# Substitutions in a minibinder against a phage tail collar domain-containing protein

The target is a phage tail collar domain-containing protein from Bacteroidota.

Target sequence: MEGYISTIVGWGPVWAPRNWFSCSGQLLAISQFTAFFSLIGTLYGGDGRTSFGVPDLRGRVPMGSGAGPGLTPRTNGQAGGAEYVTLTVLEIPSHNHSASFSAGSSMVIPAINNVDGTTNTPASNVYPAVGKAGSGLGAQDTNIYASGTPNTQLGPNIPVSGSINVNYTGGNQSHLNIQPYQVILWIICYQGIFPSRN

Starting binder sequence: GSAEFARLMPIFVETLRQYRELAAEGKLSEEERAAFRDIRRDFVIDAEAAEDKEDEAEAMRKFIEGMMEKLGGRPEFADIFEAYNQ

The predicted pose of the binder on its target:
């Protein structure tokens, strides 16, 4: 296929035709491709003394060079973008999580009905029981309970304490940053005709 | 032939590198840029028609001499063109 030297086009086959290379970033010897080198130089790589490169369009979308209005200037040979991204904390919108506290059980004051009190000493395994003065056959009832509206409390307020765990969510994994695509071969002419200019 | 090609190659490469540096700096006149395009066109035509290294060396010689004629007044090329003349 005859073309203008340095022309880049899409090509349907998986092989480059005669006089064209695939745009695969390969380095070429200047001594073997002097005319091609005189046109593209080292825009796409190489040391510029013995070697120079062709574009590498494998997995890349071609972008127009120059500075479009309101857009970042781009020059031939620049490569950029990312195939994957991982969001950082700076890239996540400000948000929070709802949390609520639910108490478990209710608290009760345990007591023992129909059992005579046997001690005047508080301990971890004794409970209010039927009030008695004395012991044995001489024990007498002692009334210490009444119905009515409470008006005081035993002891100080006891603060309720606890914690609420808000667990992590999300895995901080990367995700694809690629538009829908279909792959073709891109080829560049290394031997052919010189394009005229006005 | 092959020896002349090897001698001219570094001069050809340096001439192109220096031209491109001046072009990137915006220091070339339109006349100088037009002359380069004509010299490069003629080189590409001659190089594509070349049958051996002798023909390619002749194309390089014509390229370097054309650049000396049109841009030889530029001090940035002085050492490059001195090497050609030796």
């Amino acid at each position: 296929m005859e073309g203008y030297i340095s022309t880049i086009v899409g090509w349907g086959p998986v092989w480059a035709p005669r006089n064209w290379f695939s745009c695969s970033g390969q380095l070429l010897a200047i001594s073997q491709f002097t005319a091609f080198f005189s046109l593209i130089g080292t825009l796409y790589g190489g040391d510029g003394r013995t070697s120079f490169g062709v574009p590498d369009l494998r997995g890349r979308v071609p972008m127009g060079s120059g500075a479009g209005p309101g857009l970042t200037p781009r020059t031939n040979g620049q490569a950029g973008g990312a195939e994957y991204v991982t969001l950082t904390v700076l890239e996540i919108p400000s948000h929070n999580h709802s949390a609520s506290f639910s108490a478990g059980s209710s608290m009760v004051i345990p007591a023992i009905n129909n059992v005579d009190g046997t001690t005047n000493t508080p301990a971890s395994n004794v409970y209010p029981a039927v009030g008695k003065a004395g012991s044995g056959l001489g024990a007498q009832d002692t009334n210490i309970y009444a119905s009515g509206t409470p008006n005081t409390q035993l002891g100080p307020n006891i603060p309720v304490s606890g914690s609420i765990n808000v667990n992590y969510t999300g895995g901080n994994q990367s995700h694809l940053n690629i538009q829908p695509y279909q792959v073709i071969l891109w080829i560049i002419c290394y031997q052919g005709i010189f394009p005229s200019r006005n | 032939g092959s020896a002349e090609f090897a001698r001219l190659m570094p001069i050809f490469v340096e001439t192109l590198r220096q031209y491109r540096e001046l072009a990137a700096e915006g220091k070339l006149s339109e006349e100088e840029r037009a002359a380069f395009r004509d010299i490069r066109r003629d080189f590409v035509i001659d190089a594509e028609a070349a049958e051996d290294k002798e023909d390619e060396a002749e194309a390089m010689r014509k390229f370097i001499e054309g650049m000396m004629e049109k841009l030889g007044g530029r001090p940035e090329f002085a050492d490059i063109f001195e090497a050609y003349n030796q």

All structures and binding effects described here are computed predictions, not measurements.

(1) The first mutant combines p.Phe12Tyr, p.Leu16His and p.Arg20Thr in binder helix 1. In the starting design, Phe12 rests against target Thr34, Leu16 lies against target Phe37 and Ser38, and Arg20 hydrogen-bonds to the backbone of that same pair. The result is much weaker predicted binding, so the starting sequence remains the working design. The mutant cannot be placed reliably on the target. Added polarity at positions 12 and 16 may spoil a hydrophobic surface, but the individual effects cannot be separated.

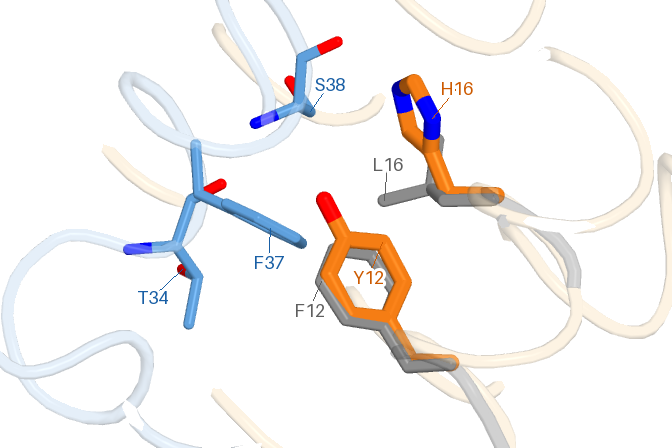
Close-up of p.Phe12Tyr and p.Leu16His overlaid on the earlier pose, with old side chains in gray, new ones in orange, and target Thr34, Phe37 and Ser38 in blue. In every panel, a dashed line is a polar contact in that particular model; some don't hold up in repeat predictions, and the text doesn't count them.

(2) The substitution p.Arg40Glu reverses the charge of a helix 2 residue that lies against target Ser38 and Leu39. Once it is in the sequence, predicted affinity is much lower, and the working design keeps Arg40. No dependable binding arrangement emerges. Glutamate is shorter than arginine and oppositely charged, and either difference could disturb the fit.

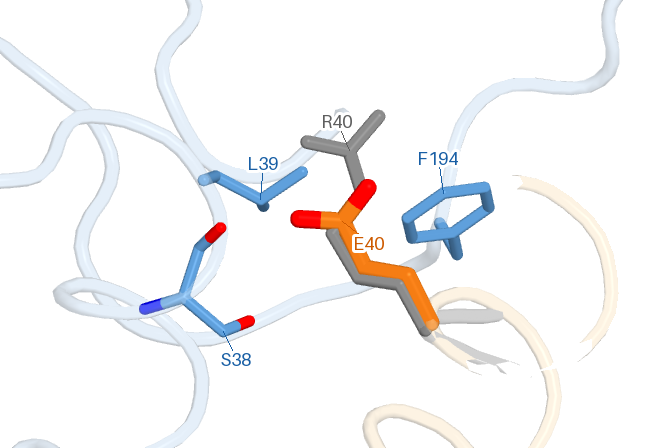
Close-up of p.Arg40Glu overlaid on the earlier pose, with target Ser38, Leu39 and Phe194.

(3) This mutant carries p.Arg37Asn, p.Arg40Lys and p.Arg41Val in helix 2. Binder Arg37 touches the like-charged target Arg197, Arg40 meets target Ser38 and Leu39, and Arg41 leans on target Phe194. The mutant's predicted affinity falls sharply, and none of the substitutions is kept. Its position on the target is uncertain. Lost packing from the long arginine side chains may outweigh any relief of charge repulsion, although no single change can be blamed.

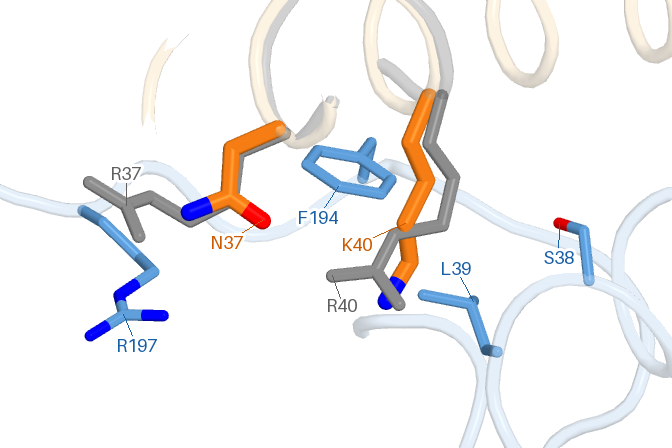
Close-up of p.Arg40Lys and p.Arg37Asn overlaid on the earlier pose, with target Ser38, Leu39, Phe194 and Arg197.

(4) The substitution p.Arg20Ser shortens the helix 1 side chain that hydrogen-bonds to the backbone of target Phe37 and Ser38. The outcome is much stronger predicted binding, and this mutant becomes the working design. Ser20 makes no persistent contact with the target, and binder Arg37 no longer rests on target Arg197. These lost contacts do not explain the gain.

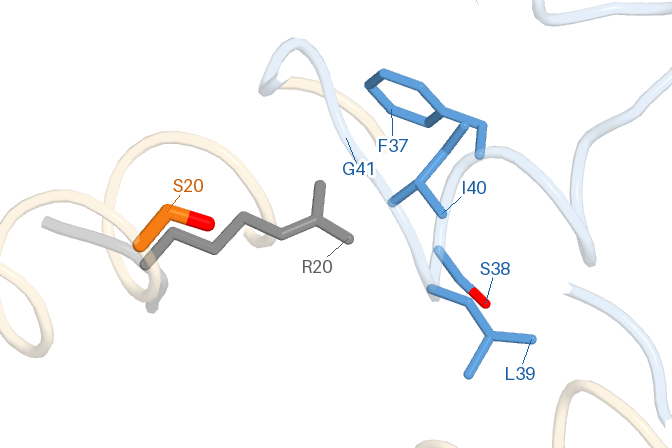
Close-up of p.Arg20Ser with target Phe37, Ser38, Leu39, Ile40 and Gly41.

(5) In helix 2, p.Phe43Met replaces an aromatic ring that covers target Thr34, Ala35 and Ser38. With methionine in place, computed affinity is much lower, so Phe43 stays. No reliable complex is obtained. A flexible chain, though still hydrophobic, probably covers these small helical residues less well than a broad, rigid ring.

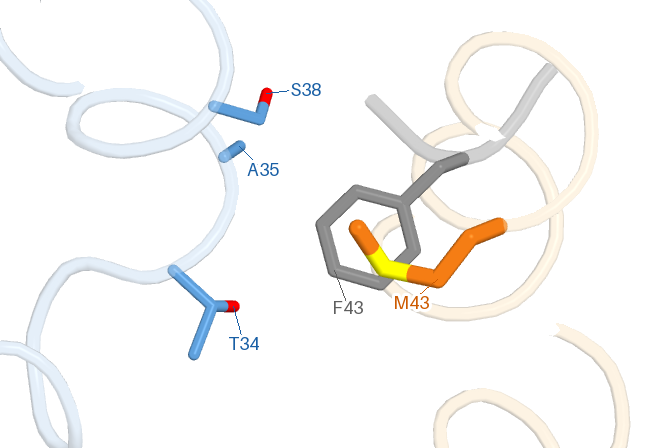
Close-up of p.Phe43Met with target Thr34, Ala35 and Ser38.

(6) This mutant joins p.Phe5Tyr, p.Ala47Ser and p.Lys53Arg, in helices 1, 2 and 3 respectively. Binder Phe5 sits against target Ser31, Ala47 only grazes target Thr34 and Ala35, and Lys53 hydrogen-bonds to the backbone of target Ser31. The mutant's modelled affinity decreases greatly, and the working design is unchanged. The new contacts cannot be assigned. Each change is conservative, but the added hydroxyls and larger charged group may together fit this stretch of the target poorly.

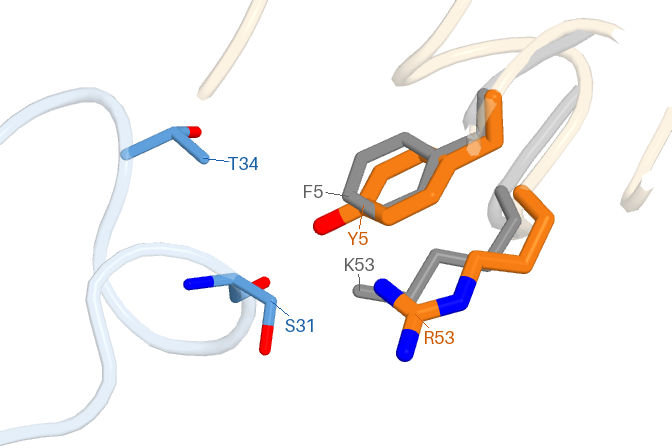
Close-up of p.Phe5Tyr and p.Lys53Arg overlaid on the earlier pose, with target Ser31 and Thr34.

(7) The substitution p.Glu48His alters a helix 2 residue that touches target Ala35 and Gln191 and hydrogen-bonds to the backbone of target Gly192. The prediction for this mutant is much weaker binding, and Glu48 is retained. His48 keeps the backbone bond, adds a hydrogen bond to target Glu2, and lies against target Gly192 and Ile193. Elsewhere, binder Lys53 loses its bond to the backbone of target Ser31. Accommodating the ring may shift the binder enough to cost more than the new contacts return.

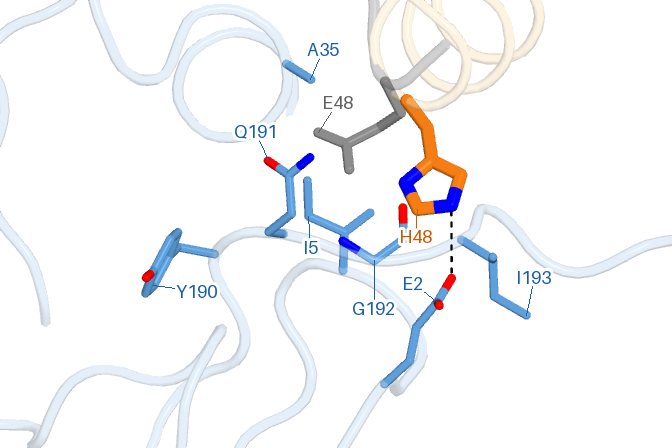
Close-up of p.Glu48His with target Glu2, Ala35, Gln191, Gly192 and Ile193.

(8) In helix 3, p.Glu56Tyr replaces a side chain that hydrogen-bonds to target Thr34. Once tyrosine is present, expected affinity is far lower, and the substitution is dropped. The mutant has no well-defined placement. A bulky phenol probably cannot meet the threonine with the geometry that the carboxylate offers.

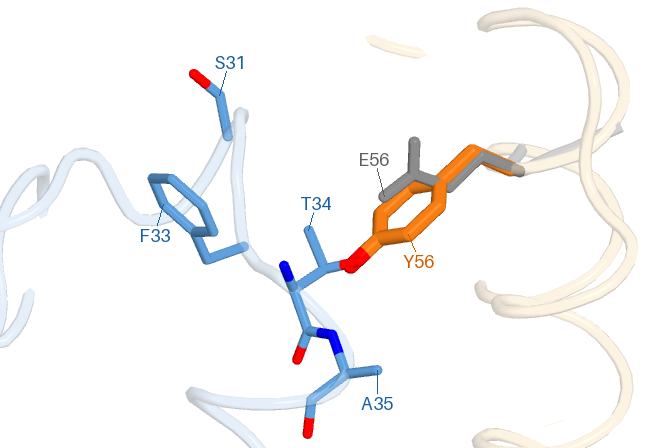
Close-up of p.Glu56Tyr overlaid on the earlier pose, with target Ser31, Phe33, Thr34 and Ala35.

(9) The substitution p.Glu14Arg changes the helix 1 residue that forms a salt bridge with target Arg49. The mutant's predicted affinity drops steeply, so Glu14 stays. Although the bound geometry is unresolved, a likely cause is that an attractive charge pair becomes a repulsive one.

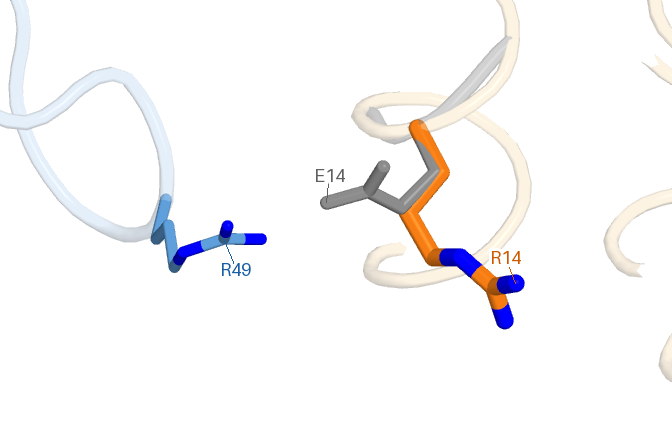
Close-up of p.Glu14Arg overlaid on the earlier pose, with target Arg49.

(10) In helix 1, p.Phe5Gln puts a polar amide in place of the ring that rests on target Ser31. The result is much poorer computed binding, and Phe5 is kept. No trustworthy arrangement is found. Glutamine presumably lacks the flat, nonpolar face with which phenylalanine covers the serine.

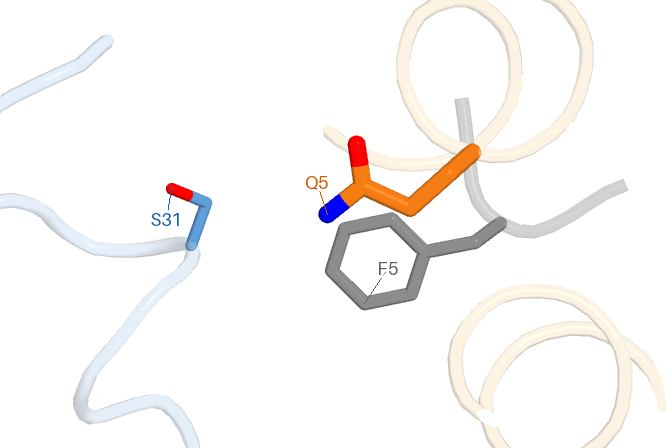
Close-up of p.Phe5Gln with target Ser31.

(11) The substitution p.Arg40Trp introduces an indole where the helix 2 arginine meets target Ser38 and Leu39. With it in the sequence, predicted affinity is far lower, and the working design stands. Where this mutant sits is unclear. Together with p.Arg40Glu, the result suggests that the site prefers arginine's slender reach, its positive charge, or both.

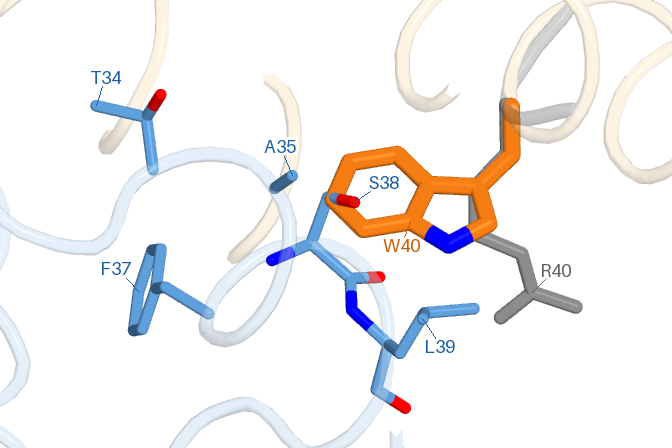
Close-up of p.Arg40Trp overlaid on the earlier pose, with target Thr34, Ala35, Phe37, Ser38 and Leu39.

(12) In helix 1, p.Met9Leu exchanges a hydrophobic residue that contacts target Ile30 and Ser31. The mutant's predicted affinity increases, and it becomes the working design, with Ser20 still in place. Leu9 touches only Ser31, while binder Arg41 gains contact with target Arg197. Leucine is less flexible than methionine and may settle at a lower entropic cost, though the contacts alone give no clear reason.

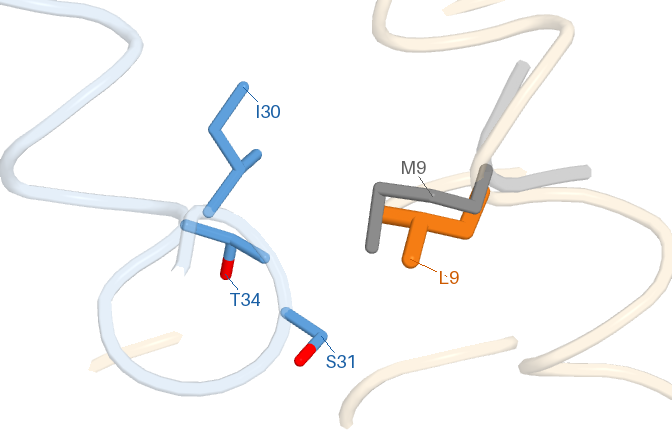
Close-up of p.Met9Leu with target Ile30, Ser31 and Thr34.

(13) This mutant combines p.Ser20Arg in helix 1 with p.Arg41His and p.Glu48Gln in helix 2. Binder Ser20 has no lasting contact, Arg41 lies along target Phe194, Ser196 and the like-charged Arg197, and Glu48 touches target Ala35 and Gln191 while bonding to the Gly192 backbone. The outcome is stronger predicted binding, and all three substitutions enter the working design. Arg20 again bonds to the backbone of target Phe37 and Ser38. His41 stays against target Phe194 and Arg197 and hydrogen-bonds to the Pro195 backbone. Gln48 keeps the Gly192 bond, touches target Ile5 and Gln191, and adds hydrogen bonding to Gln191, including through backbone. Binder Val44 loses contact with target Ala35. Reduced repulsion and better hydrogen bonding along the target's C-terminal loop plausibly account for the gain, but no substitution is isolated, and the return of Arg20 need not be helpful.

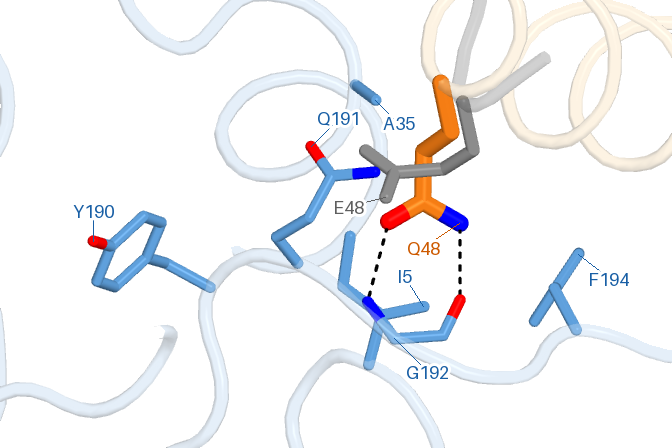
Close-up of p.Glu48Gln with target Ile5, Ala35, Tyr190, Gln191, Gly192 and Phe194.

(14) The substitution p.Asp42Trp replaces a helix 2 carboxylate that forms a salt bridge with target Arg197. Once it is introduced, modelled affinity is much lower, and Asp42 is retained. The complex is too uncertain to interpret. Loss of the charge pair, perhaps compounded by the indole's bulk, is the likely cause.

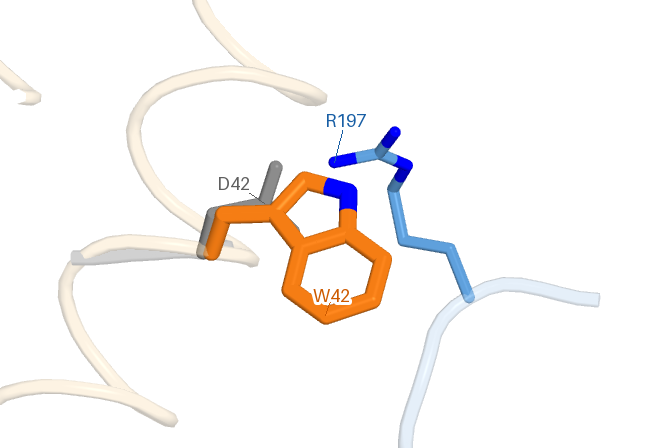
Close-up of p.Asp42Trp overlaid on the earlier pose, with target Arg197.

(15) In helix 1, p.Val13Gln changes a residue nestled against target Ile30 and Arg49. The mutant's predicted affinity decreases greatly, so Val13 stays. No reliable placement results. A longer, polar side chain probably suits the nonpolar Ile30 surface less well than compact valine does.

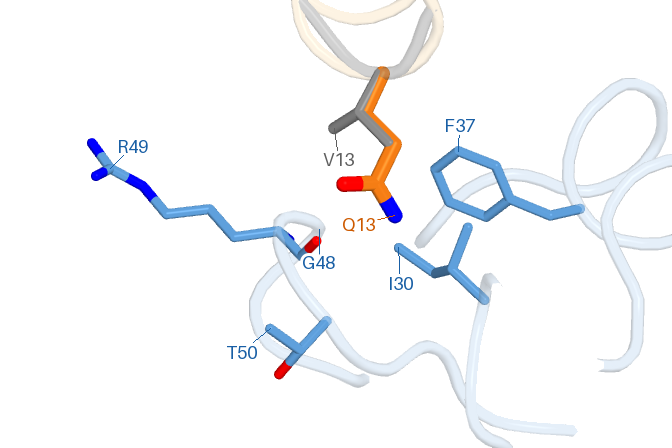
Close-up of p.Val13Gln overlaid on the earlier pose, with target Ile30, Phe37, Gly48, Arg49 and Thr50.

The best design overall is mutant 13, which differs from the start by p.Met9Leu, p.Arg41His and p.Glu48Gln. Its interface is modelled with confidence, and its predicted binding is much stronger than that of the starting design.

Final binder sequence: GSAEFARLLPIFVETLRQYRELAAEGKLSEEERAAFRDIRHDFVIDAQAAEDKEDEAEAMRKFIEGMMEKLGGRPEFADIFEAYNQ

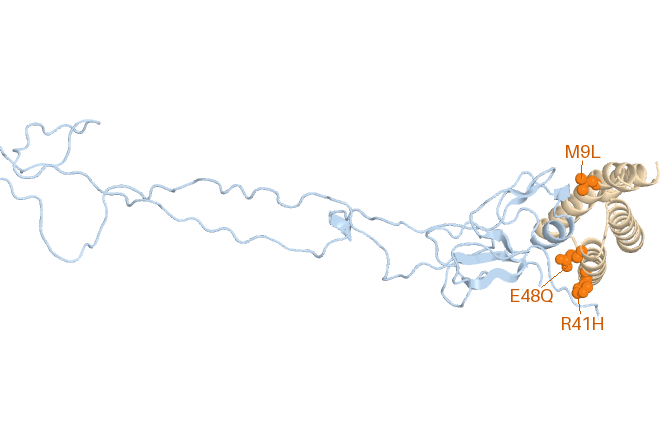
The whole final complex, with the target in pale blue, the binder in pale orange, and side chains that differ from the start as orange spheres.

The predictions favor a binder that covers the target's helical surface from Ile30 to Leu39 with largely nonpolar side chains: aromatic rings at binder positions 5, 12 and 43, aliphatic residues at 9, 13, 16 and 44, and methionine at 60. Single substitutions support Phe5, Leu9, Val13 and Phe43, whereas the others rest on modelled contacts or combined changes. Around this patch, they favor arginine at 40, glutamate at 56 to bond with target Thr34, and glutamate over arginine at 14, although its salt bridge is not seen in the final interface. Position 20 accommodates serine or arginine, with serine preferred in the only direct comparison.

Along the target's loop from Gln191 to Arg197, the predictions favor the hydrogen-bonding binder residues His41 and Gln48, assessed only in combination, and an acidic residue at 42 facing target Arg197. They argue against charge reversal at 14 or 40, polar amides at 5 or 13, large aromatics at 40, 42 or 56, histidine at 48, and loss of the ring at 43.